User: A lone tryptophan sits in a mostly helical site on the type IIL restriction-modification enzyme MmeI from Corynebacterium. What does a nanobody need to bind there?

The target, possibly a single domain of the enzyme, is: MDGGNYLFTDDQFREFLSRDPEARQYFHPWIGCKEFLHGYHRRVLWTGDMSPAELEAHPFIAERVKAVHDFRLQSSSTQTVRLAGKPQRFHVENMPDGKSIVVPKVSSERRRYIPLGMIEPETFASDLVFLIPNASLFLFGVLHSEIHNVWMRAVAGRLKSDYRYSAGVVYNNFVFPGVTDKQRKDVEEAAQRVLNARGNYKDVMLADMYDPDDEWMYPELFGAHSELDSAVAQCYGFALDGLEHDEKEQFILSELLTRHAKIVS

The starting nanobody is: EVQLVESGGGVVQPGGSLRLSCAASGSIFSDNVMAWYRQAPGKQRELVALIFSTGIKVSADSVKGRFTISRVNAKDTVYLQMNSLRPEDTALYYCYMLNLGESGSSGYWGQGTLVTVSS

Expert: Every structure and binding outcome here is a computed prediction, with nothing measured experimentally. Numbering runs sequentially along each chain, without an antibody scheme. Each candidate is compared with the parent sequence, the best design up to that point.

User: Binder T54, in CDR2, rests against target A154 and hydrogen-bonds to its backbone. What is your verdict on T54D?

Expert: Unfavourable; predicted binding goes down. D54 makes no steady contact, and neighbouring binder I56 loses target A154. Aspartate probably cannot replace the threonine hydroxyl as a hydrogen-bond donor, and its charge is costly to shield from water.

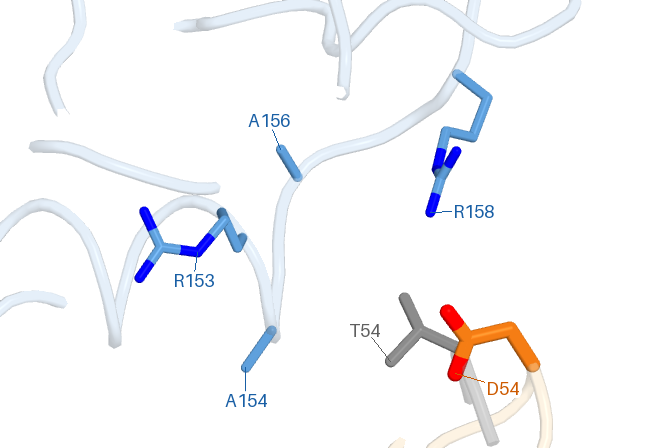
T54D near target R153, A154, A156 and R158, with the old side chain gray, the new one orange and target residues blue. In every panel, a dashed line is a polar contact in that particular model; the text follows the consensus of the predictions, so the two can differ.

User: In CDR3, Y96 touches target A261, while E102 hydrogen-bonds to target S166 and the G168 backbone. Does Y96Q+E102F disrupt association?

Expert: Yes, predicted association is severely disrupted, and no reliable pose emerges. Phenylalanine cannot make glutamate's hydrogen bonds, which may contribute, but either change could be responsible.

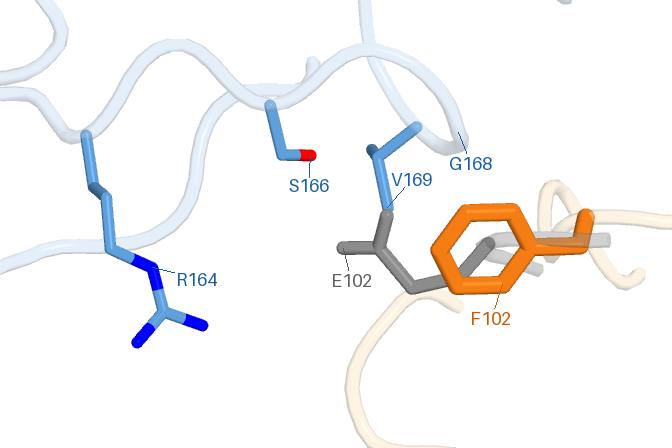
E102F near target R164, S166, G168 and V169.

User: G104, in CDR3, only grazes target N173. Does G104T outperform the parent sequence?

Expert: No, they are predicted to perform alike, so glycine stays. T104 finds no lasting contact, suggesting that this side chain has little to do at the interface.

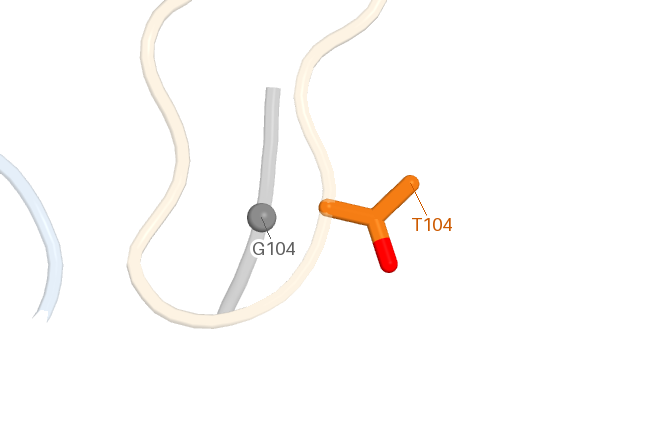
G104T, with no target residue close enough to be drawn.

User: L100, in CDR3, lies against target V155 and N173. How would you judge L100F?

Expert: Unfavourable; computed binding falls. The nanobody can no longer be placed with confidence. A rigid ring may fit this spot less well than the smaller leucine.

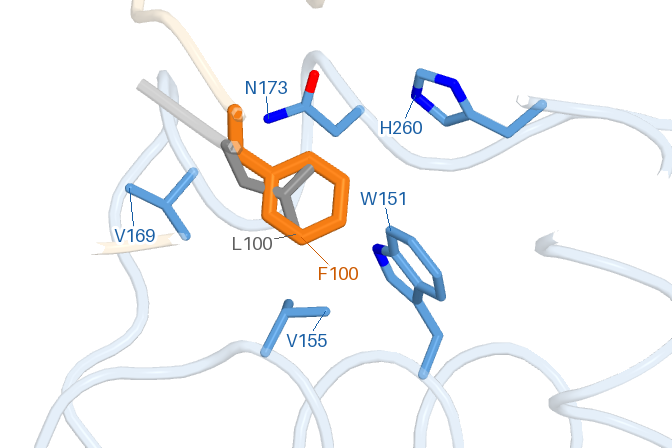
L100F among target W151, V155, V169, N173 and H260.

User: K57 in CDR2 brushes target Q250, and G107 in CDR3 brushes target V264. Does K57I+G107N disrupt association?

Expert: No, modelled association is about the same, and neither change is kept. I57 remains marginal, while N107 settles against target V264. Binder D31, F52 and E102 gain contacts with target V169, L257 and N172, respectively, yet these bring no net benefit.

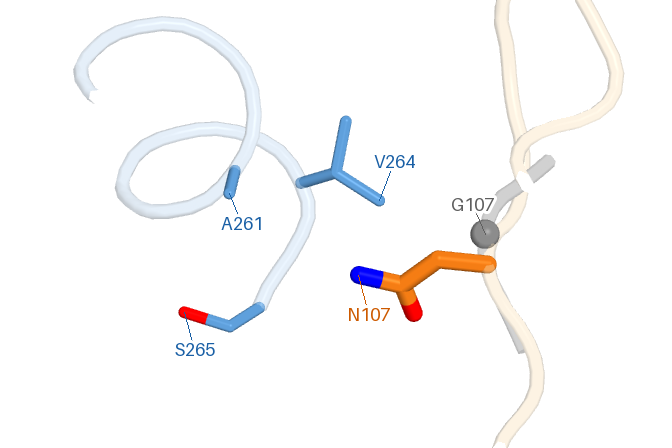
G107N beside target A261, V264 and S265.

User: L50, in CDR2, leans on target L257. Does L50K outperform the parent sequence?

Expert: No, their predicted binding is similar, and leucine stays. The nanobody takes a different pose, with K50 hydrogen-bonding to target N173 and H260. These polar contacts may offset the lost hydrophobic one.

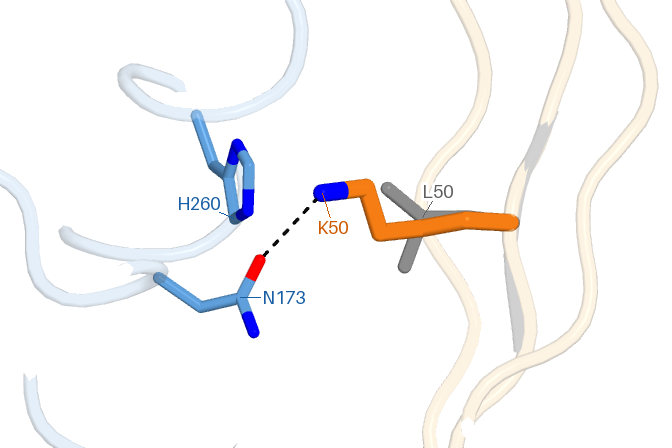
L50K near target N173 and H260, with the old binder laid onto the new pose.

User: F52, in CDR2, contacts target A154, V155 and L253, and L98, in CDR3, contacts target H260. What is the verdict on F52Y+L98G?

Expert: Strongly unfavourable; predicted binding drops sharply, leaving no trustworthy pose. Tyrosine may push a hydroxyl into a nonpolar patch, and glycine removes a packing side chain, but their effects cannot be separated.

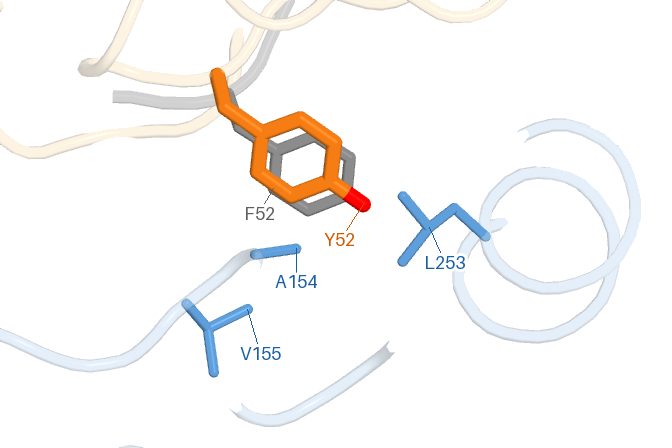
F52Y near target A154, V155 and L253, with the variant laid onto the earlier design's pose.

User: Binder G107 scarcely reaches target V264. Does G107Q disrupt association?

Expert: No, predicted association is promoted, and G107Q enters the parent sequence. Q107 packs against target V264, although binder Y96 loses target A261 and V58 loses target S254. Binder D31, F52 and E102 gain the same contacts as with K57I+G107N, so those alone do not explain the improvement. Glutamine's longer reach may let it meet the valine more comfortably.

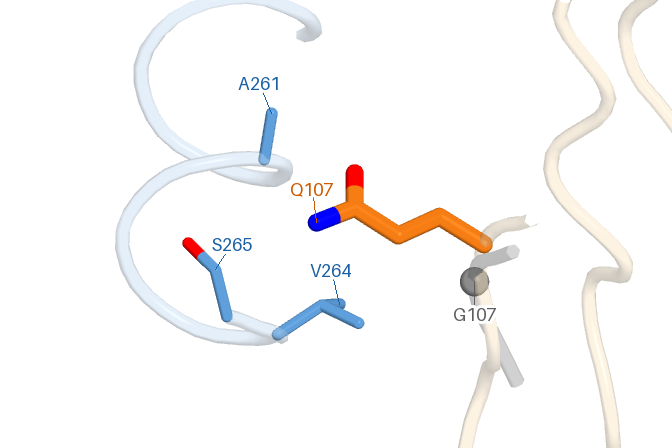
G107Q beside target A261, V264 and S265.

User: D31, in CDR1, now touches target V169. Does D31N outperform the parent sequence?

Expert: Yes, it is predicted to bind better and is carried forward. N31 keeps that contact and hydrogen-bonds to the target V155 backbone, while binder F52 reaches the tryptophan, target W151. The likely advantage is that an amide can donate a hydrogen bond to a backbone carbonyl, which a carboxylate cannot.

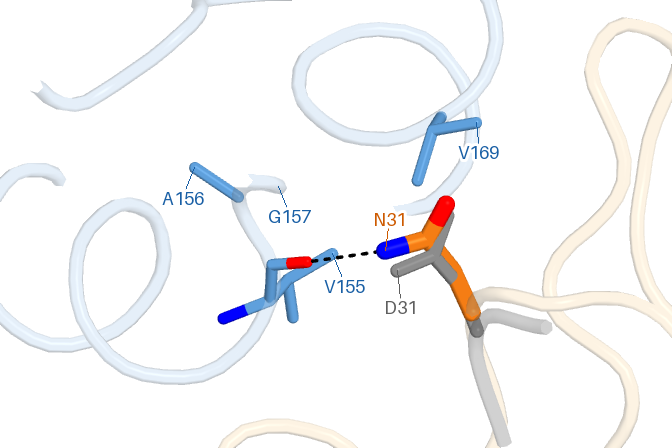
D31N near target V155, A156, G157 and V169.

User: With binder N31 on target V155 and V169, and binder Q107 on target V264, how would you judge N31F+Q107G?

Expert: Unfavourable; expected binding declines. F31 lies against target G157 and V169 without the hydrogen bond, and G107 hardly meets target V264. Either loss could matter, and a new backbone hydrogen bond from binder S105 to target N173 apparently does not compensate.

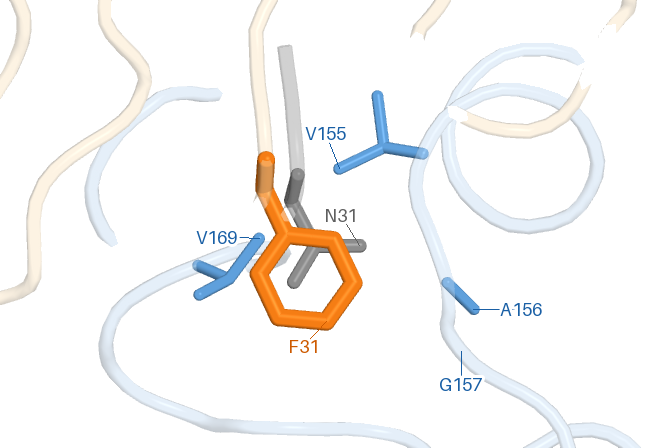
N31F near target V155, A156, G157 and V169.

User: Does Q107N, which shortens the binder side chain resting on target V264, disrupt association?

Expert: Yes, computed association is badly disrupted. N107 still touches target V264, so the contacts do not explain the size of the drop. Length may matter, which would fit asparagine bringing no gain over glycine in K57I+G107N.

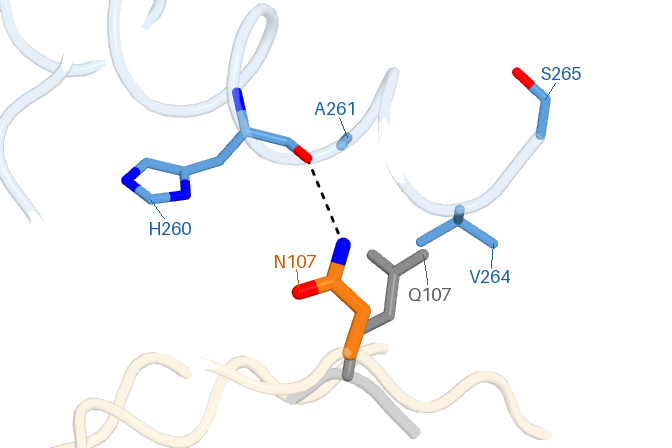
Q107N beside target H260, A261, V264 and S265.

User: The backbone of G101, in CDR3, hydrogen-bonds to target N173. Does G101D outperform the parent sequence?

Expert: No, it is predicted to underperform by a wide margin. D101 only skims target G168, V169 and N173, and binder F52 loses target W151, though binder E102 and S105 gain hydrogen bonds. Glycine's small size or backbone freedom probably lets the loop sit close.

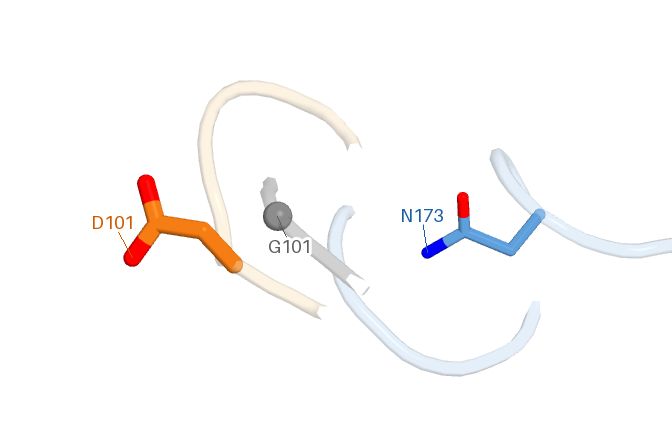
G101D next to target N173.

User: I56, in CDR2, touches target A154, and binder L100 touches target V155 and N173. What is your verdict on I56V+L100M?

Expert: Favourable; predicted binding goes up, and both changes join the parent sequence. V56 keeps target A154, while M100 contacts target W151, N173 and H260. Binder N31 now hydrogen-bonds to the target V169 backbone and S105 meets target H260, although G101 loses its bond to target N173. Flexible, unbranched methionine plausibly threads between the helices, but neither change is tested alone.

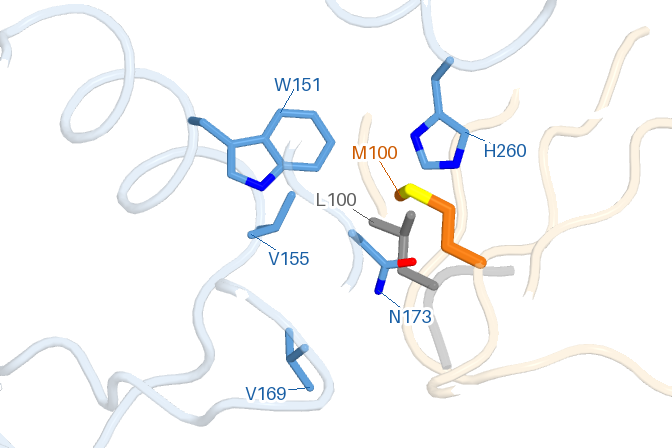
L100M among target W151, V155, V169, N173 and H260.

User: Binder F52 now spans target W151, A154, V155, L253 and L257. Does F52T disrupt association?

Expert: Yes, modelled association is greatly weakened. T52 retains only target A154 and the pose shifts, costing binder N31 and T54 their hydrogen bonds to the target backbone. The ring seems to anchor the interface by filling a hydrophobic patch too broad for threonine.

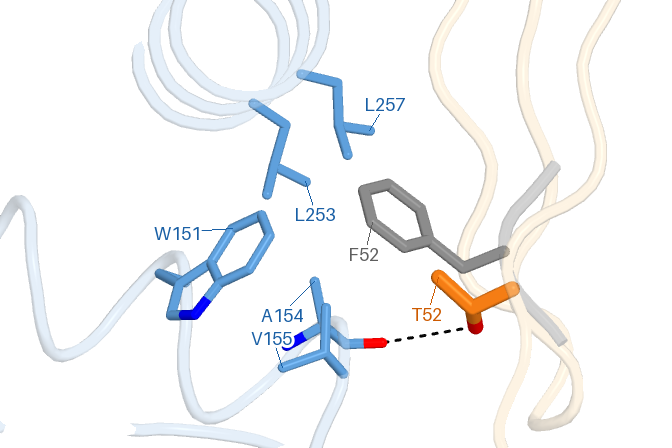
F52T among target W151, A154, V155, L253 and L257.

User: Binder M100 sits against target W151, N173 and H260. Does M100F outperform the parent sequence?

Expert: No, its predicted binding is far poorer. F100 keeps those neighbours and adds target V155, but binder N31 loses its bond to target V169 and S105 its packing against target H260. As L100F also suggests, a ring may be too bulky or stiff here.

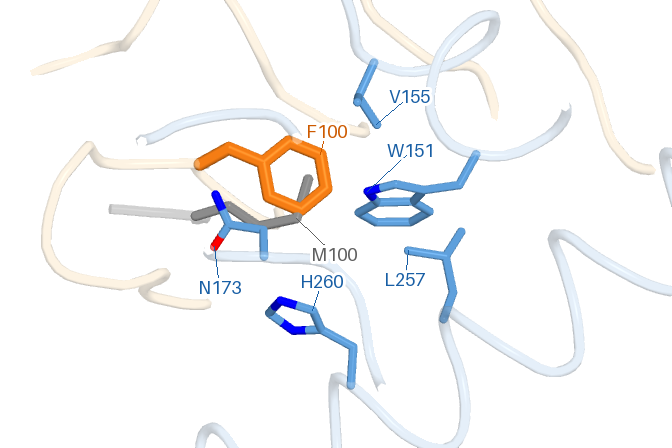
M100F among target W151, V155, N173, L257 and H260.

User: Binder E102 now simply rests on target G168. How would you judge E102D?

Expert: Neutral; predicted binding is flat, and glutamate stays. D102 keeps the same contact and charge, so side-chain length appears to matter little here.

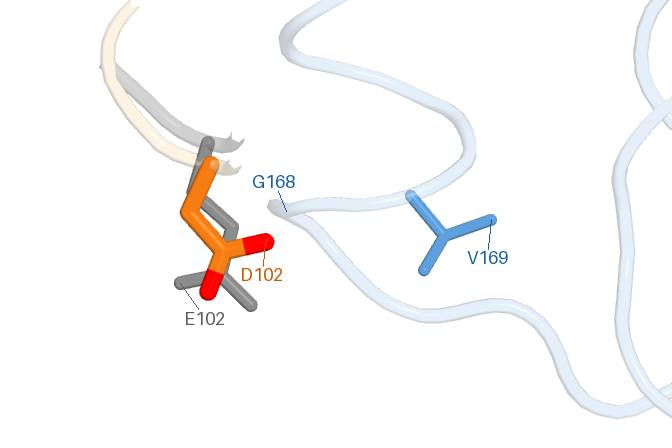
E102D beside target G168 and V169.

User: V33, in CDR1, touches target L257, and the backbone of S59, in CDR2, hydrogen-bonds to target Q250. Does V33Y+S59N disrupt association?

Expert: Yes, predicted association suffers heavily. Y33 still meets target L257, but N59 loses the hydrogen bond. Binder V58 trades target Q250 for S254 and L257, and binder N31 switches its bond from target V169 to V155. The larger tyrosine may nudge the interface, though S59N could also be responsible.

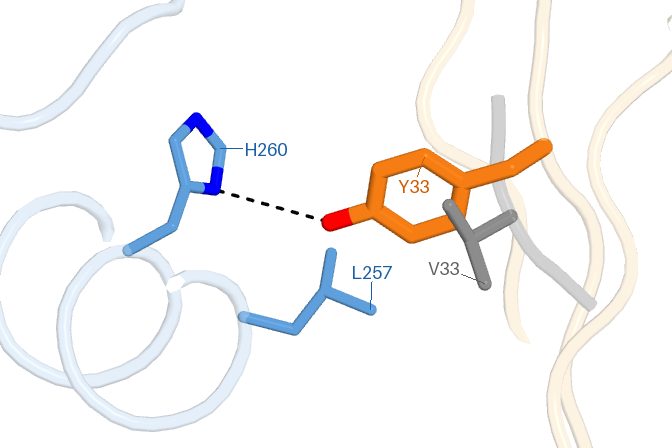
V33Y near target L257 and H260.

User: Which design is best overall?

Expert: The one carrying D31N+I56V+L100M+G107Q, which has a confidently modelled interface and is predicted to bind far better than the start.

Its sequence is: EVQLVESGGGVVQPGGSLRLSCAASGSIFSNNVMAWYRQAPGKQRELVALIFSTGVKVSADSVKGRFTISRVNAKDTVYLQMNSLRPEDTALYYCYMLNMGESGSSQYWGQGTLVTVSS

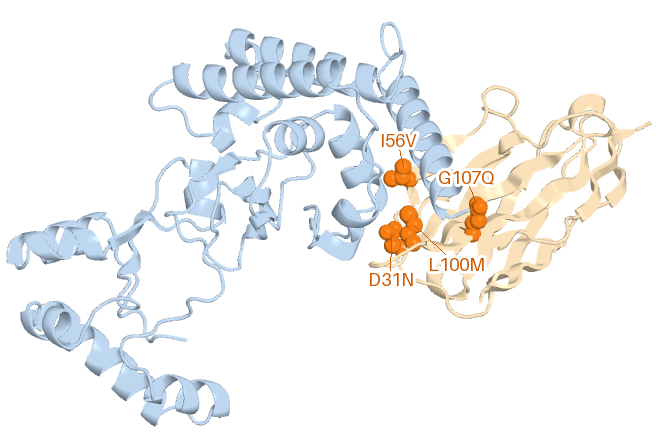
The whole final complex, with the target pale blue, the binder pale orange and the side chains that differ from the start as orange spheres.

User: What does this target want from a binder?

Expert: The predictions favour a hydrophobic centre, with binder F52 covering target W151, A154, V155, L253 and L257. Aliphatic side chains surround it at binder V33, L50, V56, V58 and L98. Binder position 100 does best with a nonaromatic hydrophobic residue, with methionine favoured in combination with V56.

Around that centre, they favour neutral polar groups, binder N31 and T54, that hydrogen-bond to the target backbone. They also favour glycine at binder position 101 and a glutamine at 107 that reaches target V264. Binder position 102 accepts either acidic residue, and 104 accepts threonine.

On the binder, the predictions argue against aspartate at 31, 54 or 101, a small side chain at 52, phenylalanine at 100 and a shorter amide at 107. Fit appears to count for more than added contacts, since a side chain can touch more of the target while its neighbours lose their hold.